User: The target is the tRNA threonylcarbamoyladenosine biosynthesis protein TsaE from Flavobacteriia.

Target sequence: MKHIWHVQSMDQLRKVAIEFLDFFPIPKVFAFDGEMGAGKTTFITHLLQHLGIQEIEGSPTYSIINEYLNPSGIKIYHLDCYRITDKHEVLNLGLDELLDEKAYFFIEWAENIDFILPNDVIWVYIRNNDIDSIREISFQI

Starting minibinder sequence: MSEEYREKARALVARYFREIGDDRSSREVAQEIAAEIGGLTGDDAVDLYIFILNLLRDERAAR

Here is the predicted structure of the unmutated complex.
Amino acid sequence: MKHIWHVQSMDQLRKVAIEFLDFFPIPKVFAFDGEMGAGKTTFITHLLQHLGIQEIEGSPTYSIINEYLNPSGIKIYHLDCYRITDKHEVLNLGLDELLDEKAYFFIEWAENIDFILPNDVIWVYIRNNDIDSIREISFQI
Amino acid sequence: MSEEYREKARALVARYFREIGDDRSSREVAQEIAAEIGGLTGDDAVDLYIFILNLLRDERAAR
């Protein structure tokens, strides 16, 4: 089943993030597909806030990985794979082992680590309409 | 990597779950199975390891 939201403002992204997480009451791996500036990091920030994270560090473009622990004891990882260029780097960072943890994963530029993503990964698409700046957020389960 | 290596990987992963099935990490088991198969270097060895890793992870998710 494909789910689609049309969002006219960044403020509406917060409401969509709440509705999105209602579909996923247990930790899952989420792979975000969208152009730079499409709103991936902003959306992930709202997801983190809704999961109870108060001190959010933004996208971990250089460190690759930000780790959070929410008040309920659930681990949450925010990955930014923009700078990853080959399979050896992925394995040297231990991302294959990390993805085996029971945690929420919010992964930007996930195509760069596609080869180690689990089969049940949830792809989330964020597209910006150039004409009227309306964003489309979609996923399929 | 050739289909021969993929077939060996599938057989050894099946044997692992049938005969061992312990709680070692998928990385550790994949490294052990890749070493048992042998015969590859460089990028091909990495591709074999990833193939085995994903077989292990898929089977564990199905259980």

Model: Every structure and outcome here comes from prediction rather than measurement.

User: Would M1P with N54H be considered an affinity-maturing change to the starting design?

Model: Yes, it is predicted to mature affinity. The starting design has no reliable placement on the target, whereas this candidate does. Binder His54, in helix 3, hydrogen-bonds to the backbone of target Phe115 and rests against Ile116. Binder Pro1, in a loop, makes no lasting contact. Histidine plausibly helps by combining a polar nitrogen with a flat packing surface, though the substitutions are not tested separately. Both carry forward as the baseline.

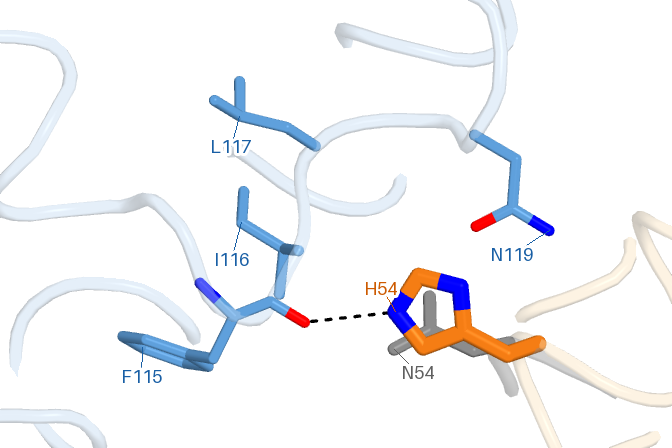
N54H beside target Phe115, Ile116, Leu117 and Asn119, with the old side chain gray, the new one orange and target residues blue. These views use one predicted model apiece and draw its polar contacts as dashes; the discussion ignores those that don't recur across predictions.

User: S26I with D43P: keep or toss, binding-wise?

Model: Toss; predicted binding worsens sharply. In the baseline, binder Ser26 in helix 2 only grazes target Asp100, while binder Asp43 in helix 3 hydrogen-bonds to target His88. Neither new side chain can form a hydrogen bond, and proline also restricts the backbone. Either change could explain why the candidate's placement becomes uncertain.

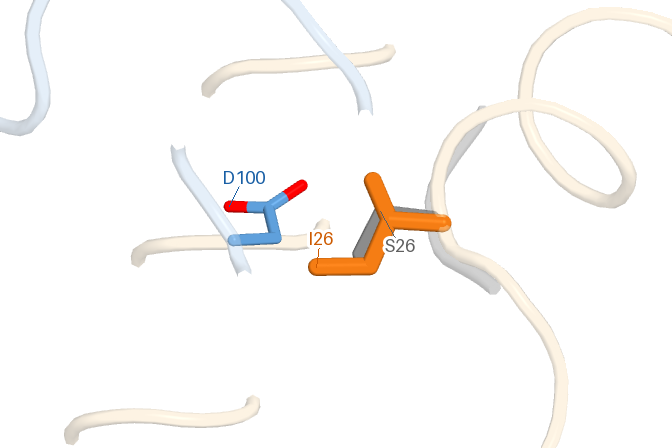
S26I near target Asp100.

User: True or false: Y49W with D58N would boost the binder's affinity for the target.

Model: False; predicted affinity goes far down, and no dependable binding mode emerges. Both positions lie in helix 3. Binder Tyr49 lies against target Leu91 and hydrogen-bonds to Asp96, while binder Asp58 hydrogen-bonds to target Asn119. Tryptophan is larger than tyrosine and lacks its hydroxyl, and asparagine removes a charge, so both contacts may suffer.

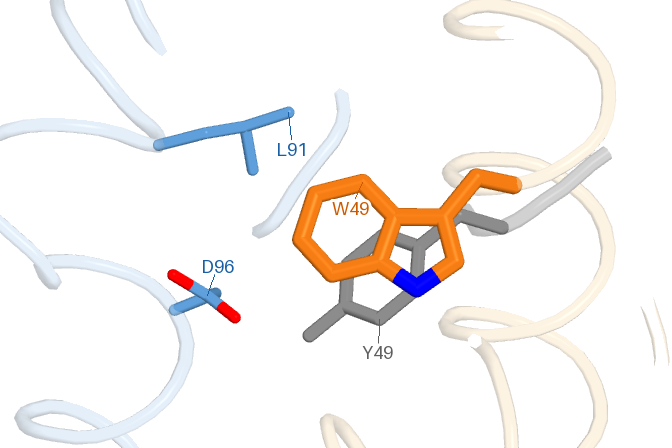
Y49W beside target Leu91 and Asp96.

User: I'm tempted to drop D43P with L53Q from the panel. Would that mean missing a better binder?

Model: No, drop it; computed binding declines steeply. Proline again removes the binder side chain that bonds to target His88. Binder Leu53, in helix 3, only brushes target Asp96, but a polar glutamine could disturb the packing around it. The candidate cannot be placed reliably, which leaves the cause open.

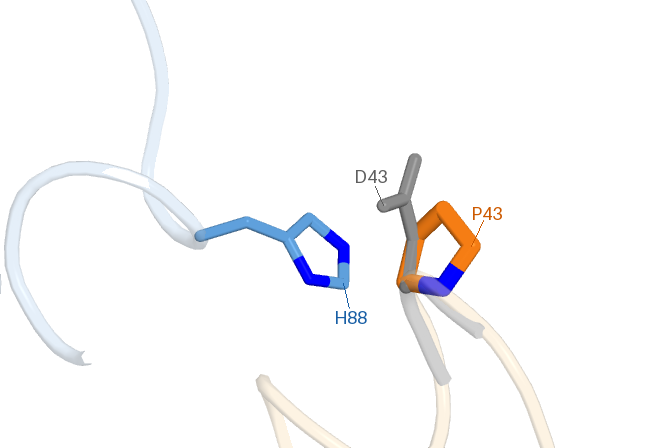
D43P near target His88, with the candidate overlaid on the baseline's pose.

User: Is the D47K plus Y49R candidate a stronger binder than the baseline?

Model: No, it is predicted to be much weaker, with no clear docking position. Binder Asp47, in helix 3, forms a salt bridge with target Lys87, so lysine would put like charges together. Arginine at binder position 49 might pair with target Asp96 in principle, but it gives up the ring that covers Leu91.

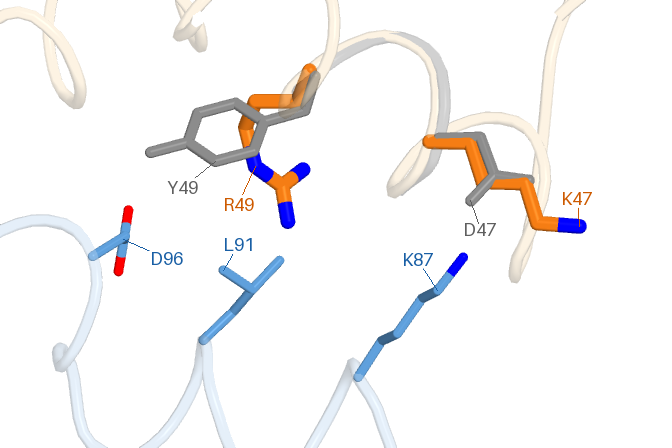
Y49R and D47K near target Lys87, Leu91 and Asp96, overlaid on the baseline's pose.

User: Would D47R with Y49M count as affinity-maturing?

Model: No, it heavily erodes predicted affinity, and the arrangement of the complex is again uncertain. Arginine also reverses the binder's charge opposite target Lys87. Methionine is hydrophobic enough for target Leu91 but cannot replace tyrosine's hydrogen bond to Asp96. Both charge reversals come with a loss of binder Tyr49, so their own cost is unknown.

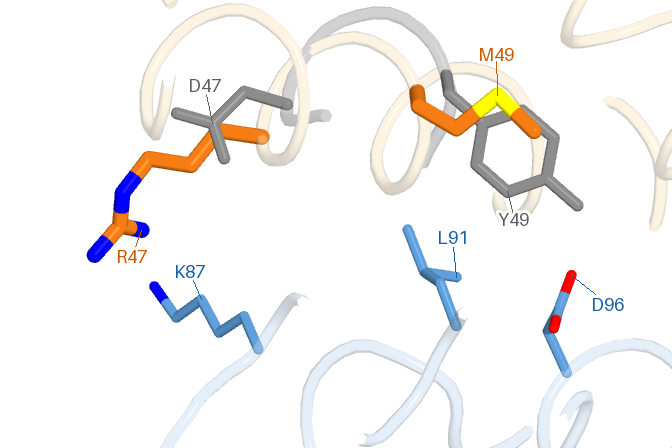
Y49M and D47R beside target Lys87, Leu91 and Asp96.

User: R27K with H54W: keep or toss?

Model: Toss; modelled binding is far worse, with no trustworthy fit. Binder Arg27, in helix 2, hydrogen-bonds to the backbone of target Leu91, forms a salt bridge with Asp96 and leans on Glu97. Lysine keeps the charge but lacks arginine's broad, branched tip. Tryptophan may also be too bulky to copy the bond from binder His54 to the backbone of target Phe115.

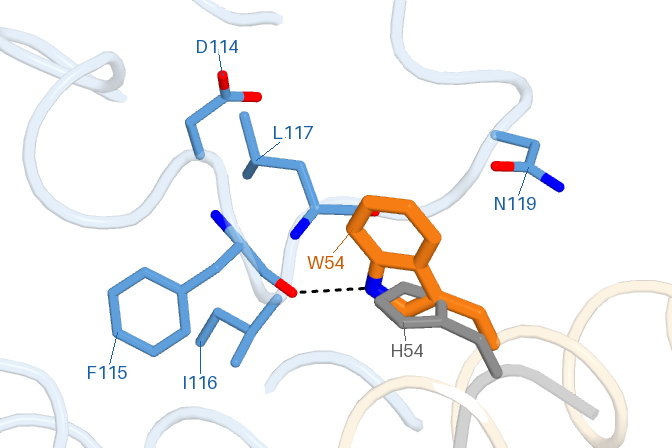
H54W beside target Asp114, Phe115, Ile116, Leu117 and Asn119.

User: True or false: D43E with Y49I would raise affinity.

Model: False; predicted affinity goes down, and the binding mode is unresolved. Glutamate preserves the charge of binder Asp43, but its extra length may misalign the bond to target His88. Isoleucine at binder position 49 offers a hydrophobic surface for target Leu91 and nothing polar for Asp96.

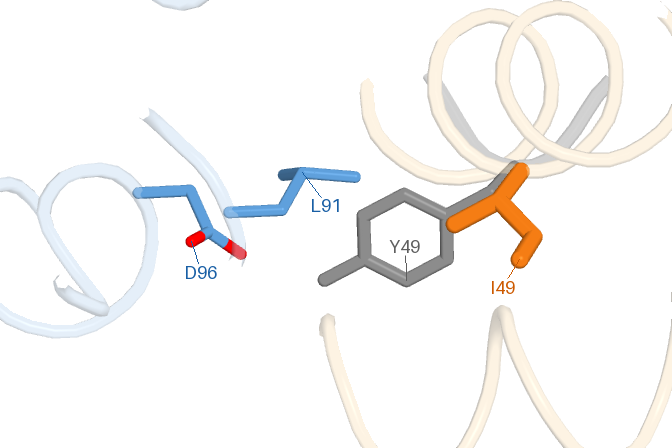
Y49I near target Leu91 and Asp96.

User: If I drop S26N with L56I from the panel, would I miss a better binder?

Model: Yes, keep it; it is predicted to bind far better. Where binder Ser26 only skims target Asp100, Asn26 hydrogen-bonds to it and packs against it. The longer side chain probably brings an amide donor within reach of the carboxylate. Binder position 56, in helix 3, has no steady target contact as either leucine or isoleucine, although an indirect contribution remains possible. Both substitutions join the baseline.

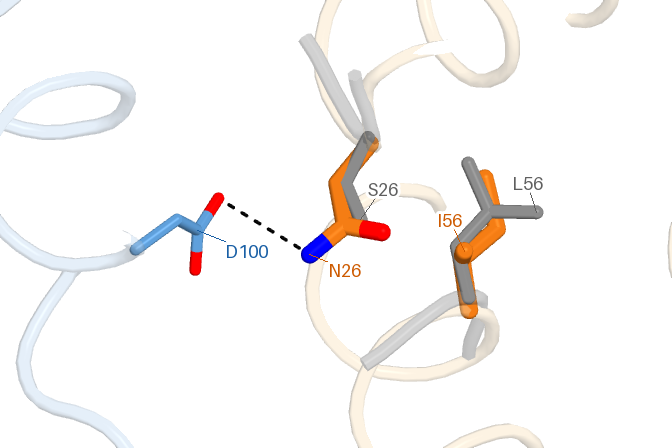
S26N and L56I, shown with target Asp100.

User: Does the R27Q plus G42E candidate bind more strongly than this baseline?

Model: No, it is computed to be much weaker. Binder Gln27 touches target Asp96 and Glu97 and hydrogen-bonds to Asp100 and the Asp96 backbone. However, arginine's salt bridge and its bond to the Leu91 backbone are gone, and binder Asn26 stops packing against Asp100. In the binder's loop, Glu42 rests on target His88, which Gly42 only grazes. The new contacts apparently do not compensate, perhaps because this acidic patch favors a positive partner.

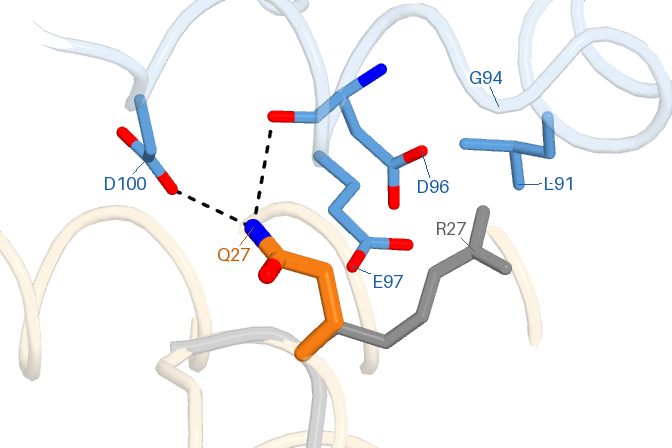
R27Q among target Leu91, Gly94, Asp96, Glu97 and Asp100.

User: Would G42Y with L53Y be an affinity-maturing change?

Model: No, predicted affinity erodes badly, and the binder has no convincing placement. Binder Gly42 and Leu53 make only glancing contact with target His88 and Asp96, respectively, but light contact need not mean spare room. The large rings may crowd the interface, or the loop may depend on glycine's flexibility.

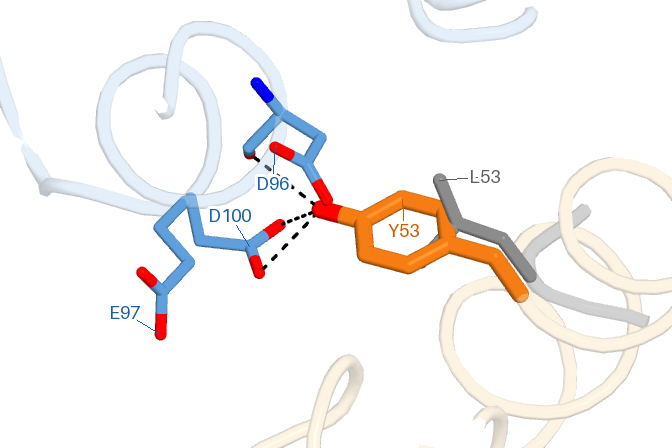
L53Y near target Asp96, Glu97 and Asp100.

User: Keep or toss Y49I with H54Y?

Model: Toss; expected binding worsens greatly, and the pose becomes unreliable. Isoleucine again removes the binder hydroxyl that serves target Asp96. Tyrosine keeps a ring at binder position 54, but its donor sits farther out than histidine's and may miss the backbone of target Phe115.

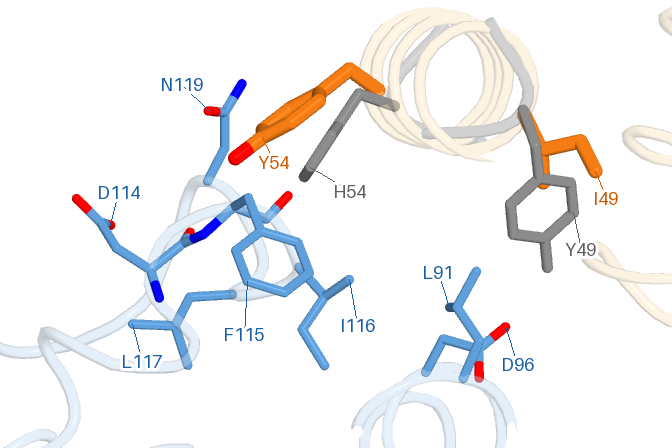
H54Y and Y49I, overlaid on the baseline's pose, near target Leu91, Asp96, Phe115 and Ile116.

User: True or false: N26H with G42Q would boost affinity.

Model: False; modelled affinity falls a long way. Binder His26 both hydrogen-bonds to and packs against target Asp100, as Asn26 does, and binder Gln42 sits more fully against target His88 than glycine does. These contacts do not explain the loss. Every candidate so far that replaces Gly42 fares poorly, which suggests the loop prefers glycine, but each also carries another substitution.

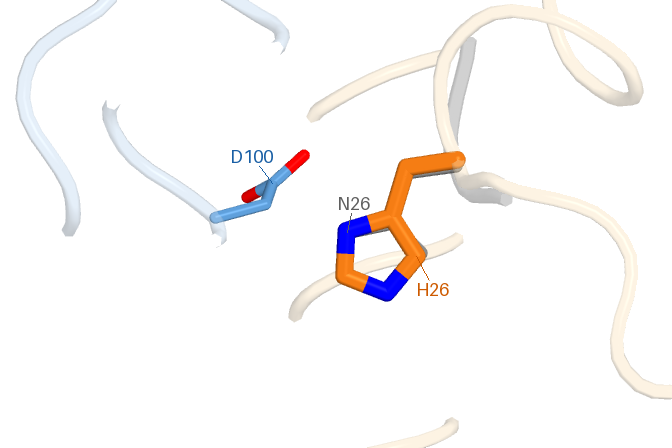
N26H beside target Asp100.

User: I'm inclined to leave out R27K with I50M. Would I be missing a better binder?

Model: No, leave it out; predicted binding declines markedly. Binder Lys27 keeps the salt bridge to target Asp96 and the contact with Glu97, but loses the bond to the Leu91 backbone. In helix 3, binder Ile50 sits against target Phe115, and Met50 reaches Ile116 as well, yet binder Val46 loses its contact with target His88. Charge alone may be insufficient at position 27, or methionine may shift the helix.

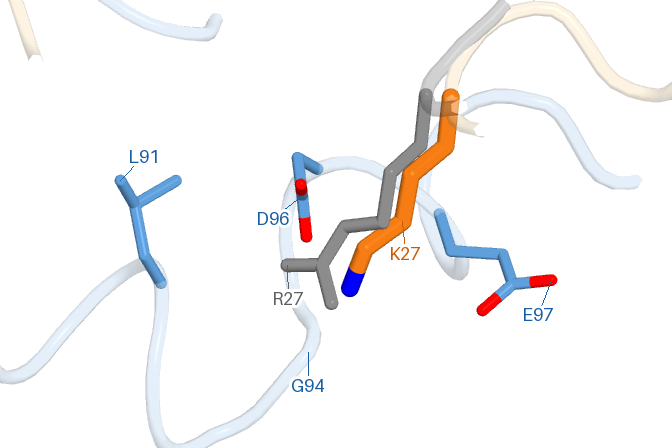
R27K among target Leu91, Gly94, Asp96 and Glu97.

User: Is the L12A plus E28A candidate a stronger binder than the baseline?

Model: Yes, it is predicted to be stronger. Neither binder position 12, in helix 1, nor 28, in helix 2, holds a steady contact with the target before or after, so contacts do not account for the gain. Alanine favors helices, and removing Glu28 might reduce repulsion from the target's acidic patch, but both ideas are speculative. The pair carries forward into the baseline.

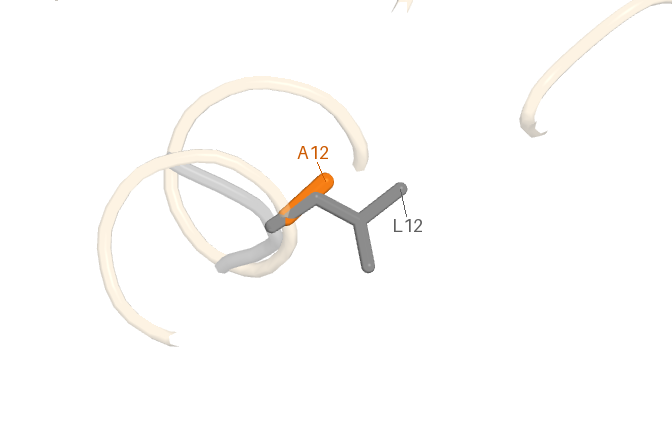
L12A, with no target residue close enough to be drawn.

User: Would R27F with V46R mature affinity?

Model: No, it severely erodes computed affinity and leaves the docking uncertain. Phenylalanine cannot provide the salt bridge or hydrogen bond that binder Arg27 makes. Binder Val46, in helix 3, nestles against target Lys87, His88 and Leu91. A long, positive arginine would probably crowd that spot and repel Lys87.

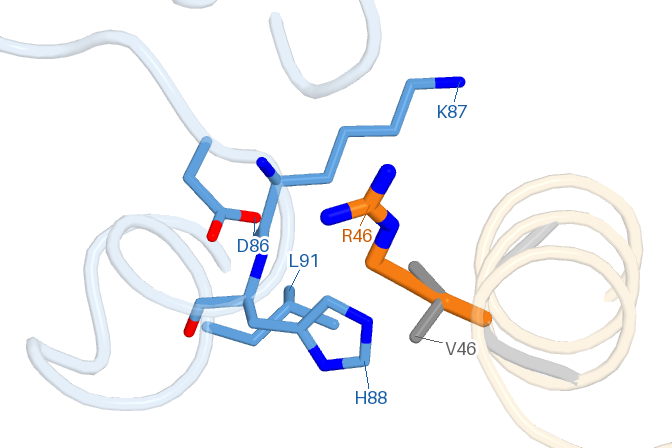
V46R near target Asp86, Lys87, His88 and Leu91, overlaid on the baseline's pose.

User: D43H with Y49F: keep or toss for binding?

Model: Toss; predicted binding is far worse. Binder Phe49 still lies against target Leu91 but, lacking a hydroxyl, loses the bond to Asp96. Binder His43 merely brushes target His88 where aspartate hydrogen-bonds to it, and binder Val46 loses its packing against Leu91. This suggests that the polar contacts help seat helix 3, though their contributions cannot be separated.

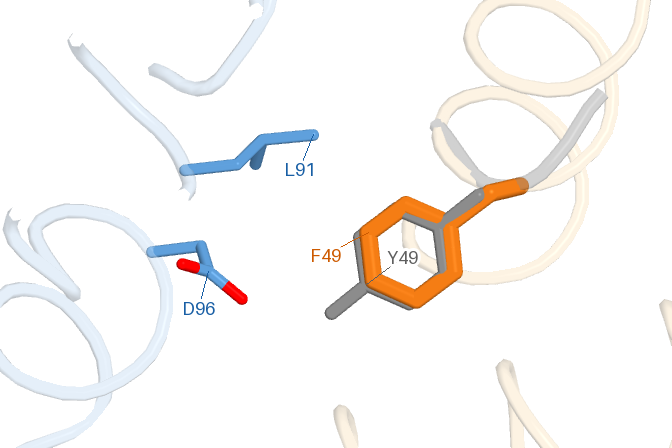
Y49F beside target Leu91 and Asp96.

User: True or false: D43L with L53K would improve affinity.

Model: False; predicted affinity drops steeply, with no well-defined complex. Leucine cannot reproduce the hydrogen bond from binder Asp43 to target His88. Lysine at binder position 53 might seem suited to nearby target Asp96, but any attraction fails to rescue the pair, and the original leucine may matter for local packing.

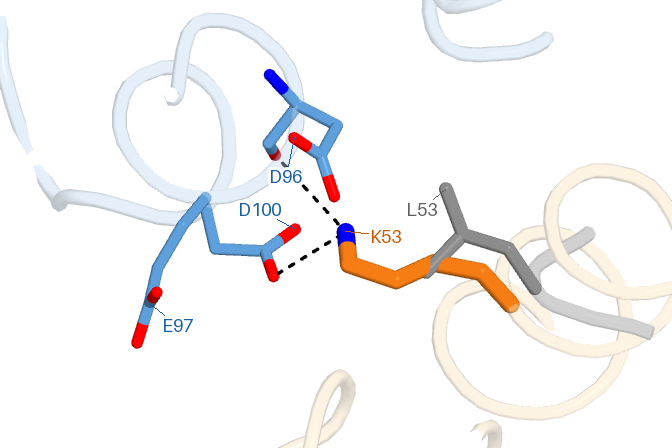
L53K near target Asp96, Glu97 and Asp100.

User: Would dropping R27V with Y49T from the panel mean missing a better binder?

Model: No, drop it; modelled binding declines sharply, and no reliable placement remains. Binder Arg27 and Tyr49 each engage both target Leu91 and Asp96. Valine is short and uncharged, and threonine's hydroxyl probably cannot reach as far as tyrosine's.

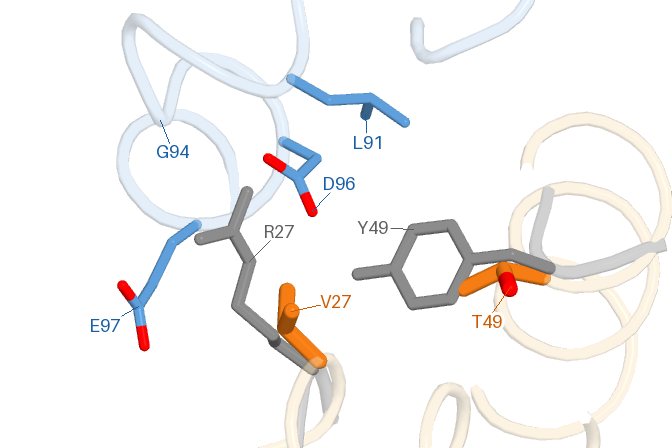
R27V and Y49T near target Leu91, Gly94, Asp96 and Glu97, overlaid on the baseline's pose.

User: Which design is best overall?

Model: The baseline carrying M1P, L12A, S26N, E28A, N54H and L56I. It is predicted to bind far better than the starting design, with a confidently modelled interface.

Final sequence: PSEEYREKARAAVARYFREIGDDRSNRAVAQEIAAEIGGLTGDDAVDLYIFILHLIRDERAAR

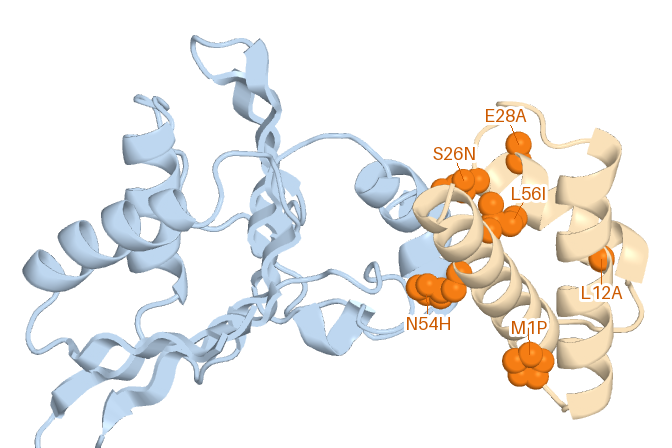
The final complex, with the target pale blue, the binder pale orange and the side chains that differ from the start as orange spheres.

User: What does this target want from a binder?

Model: The predictions favor positive charges and hydrogen-bond donors facing the target's acidic patch. Binder Arg27 pairs with target Asp96 and bonds to the Leu91 backbone, and the amide of binder Asn26 serves target Asp100. Binder Arg57, never varied here, forms a salt bridge with Asp100 and bonds to the backbones of Asp96 and Ile116.

Along the rest of helix 3, they favor acidic side chains at binder positions 43, 47 and 58, facing target His88, Lys87 and Asn119, respectively. Compact hydrophobic side chains supply packing, with binder Val46 against target Lys87, His88 and Leu91, and binder Ile50 against target Phe115. Two binder rings combine packing with hydrogen bonding: Tyr49 at target Leu91 and Asp96, and His54 at target Ile116 and the Phe115 backbone.

The predictions disfavor candidates that put positive charge opposite target Lys87, enlarge binder His54, or replace binder Arg27, Asp43 or Tyr49, even conservatively. Candidates replacing binder Gly42 or Leu53 also fare poorly, despite how lightly those residues touch the target. Because every substitution comes paired with another, these preferences are inferences about each position.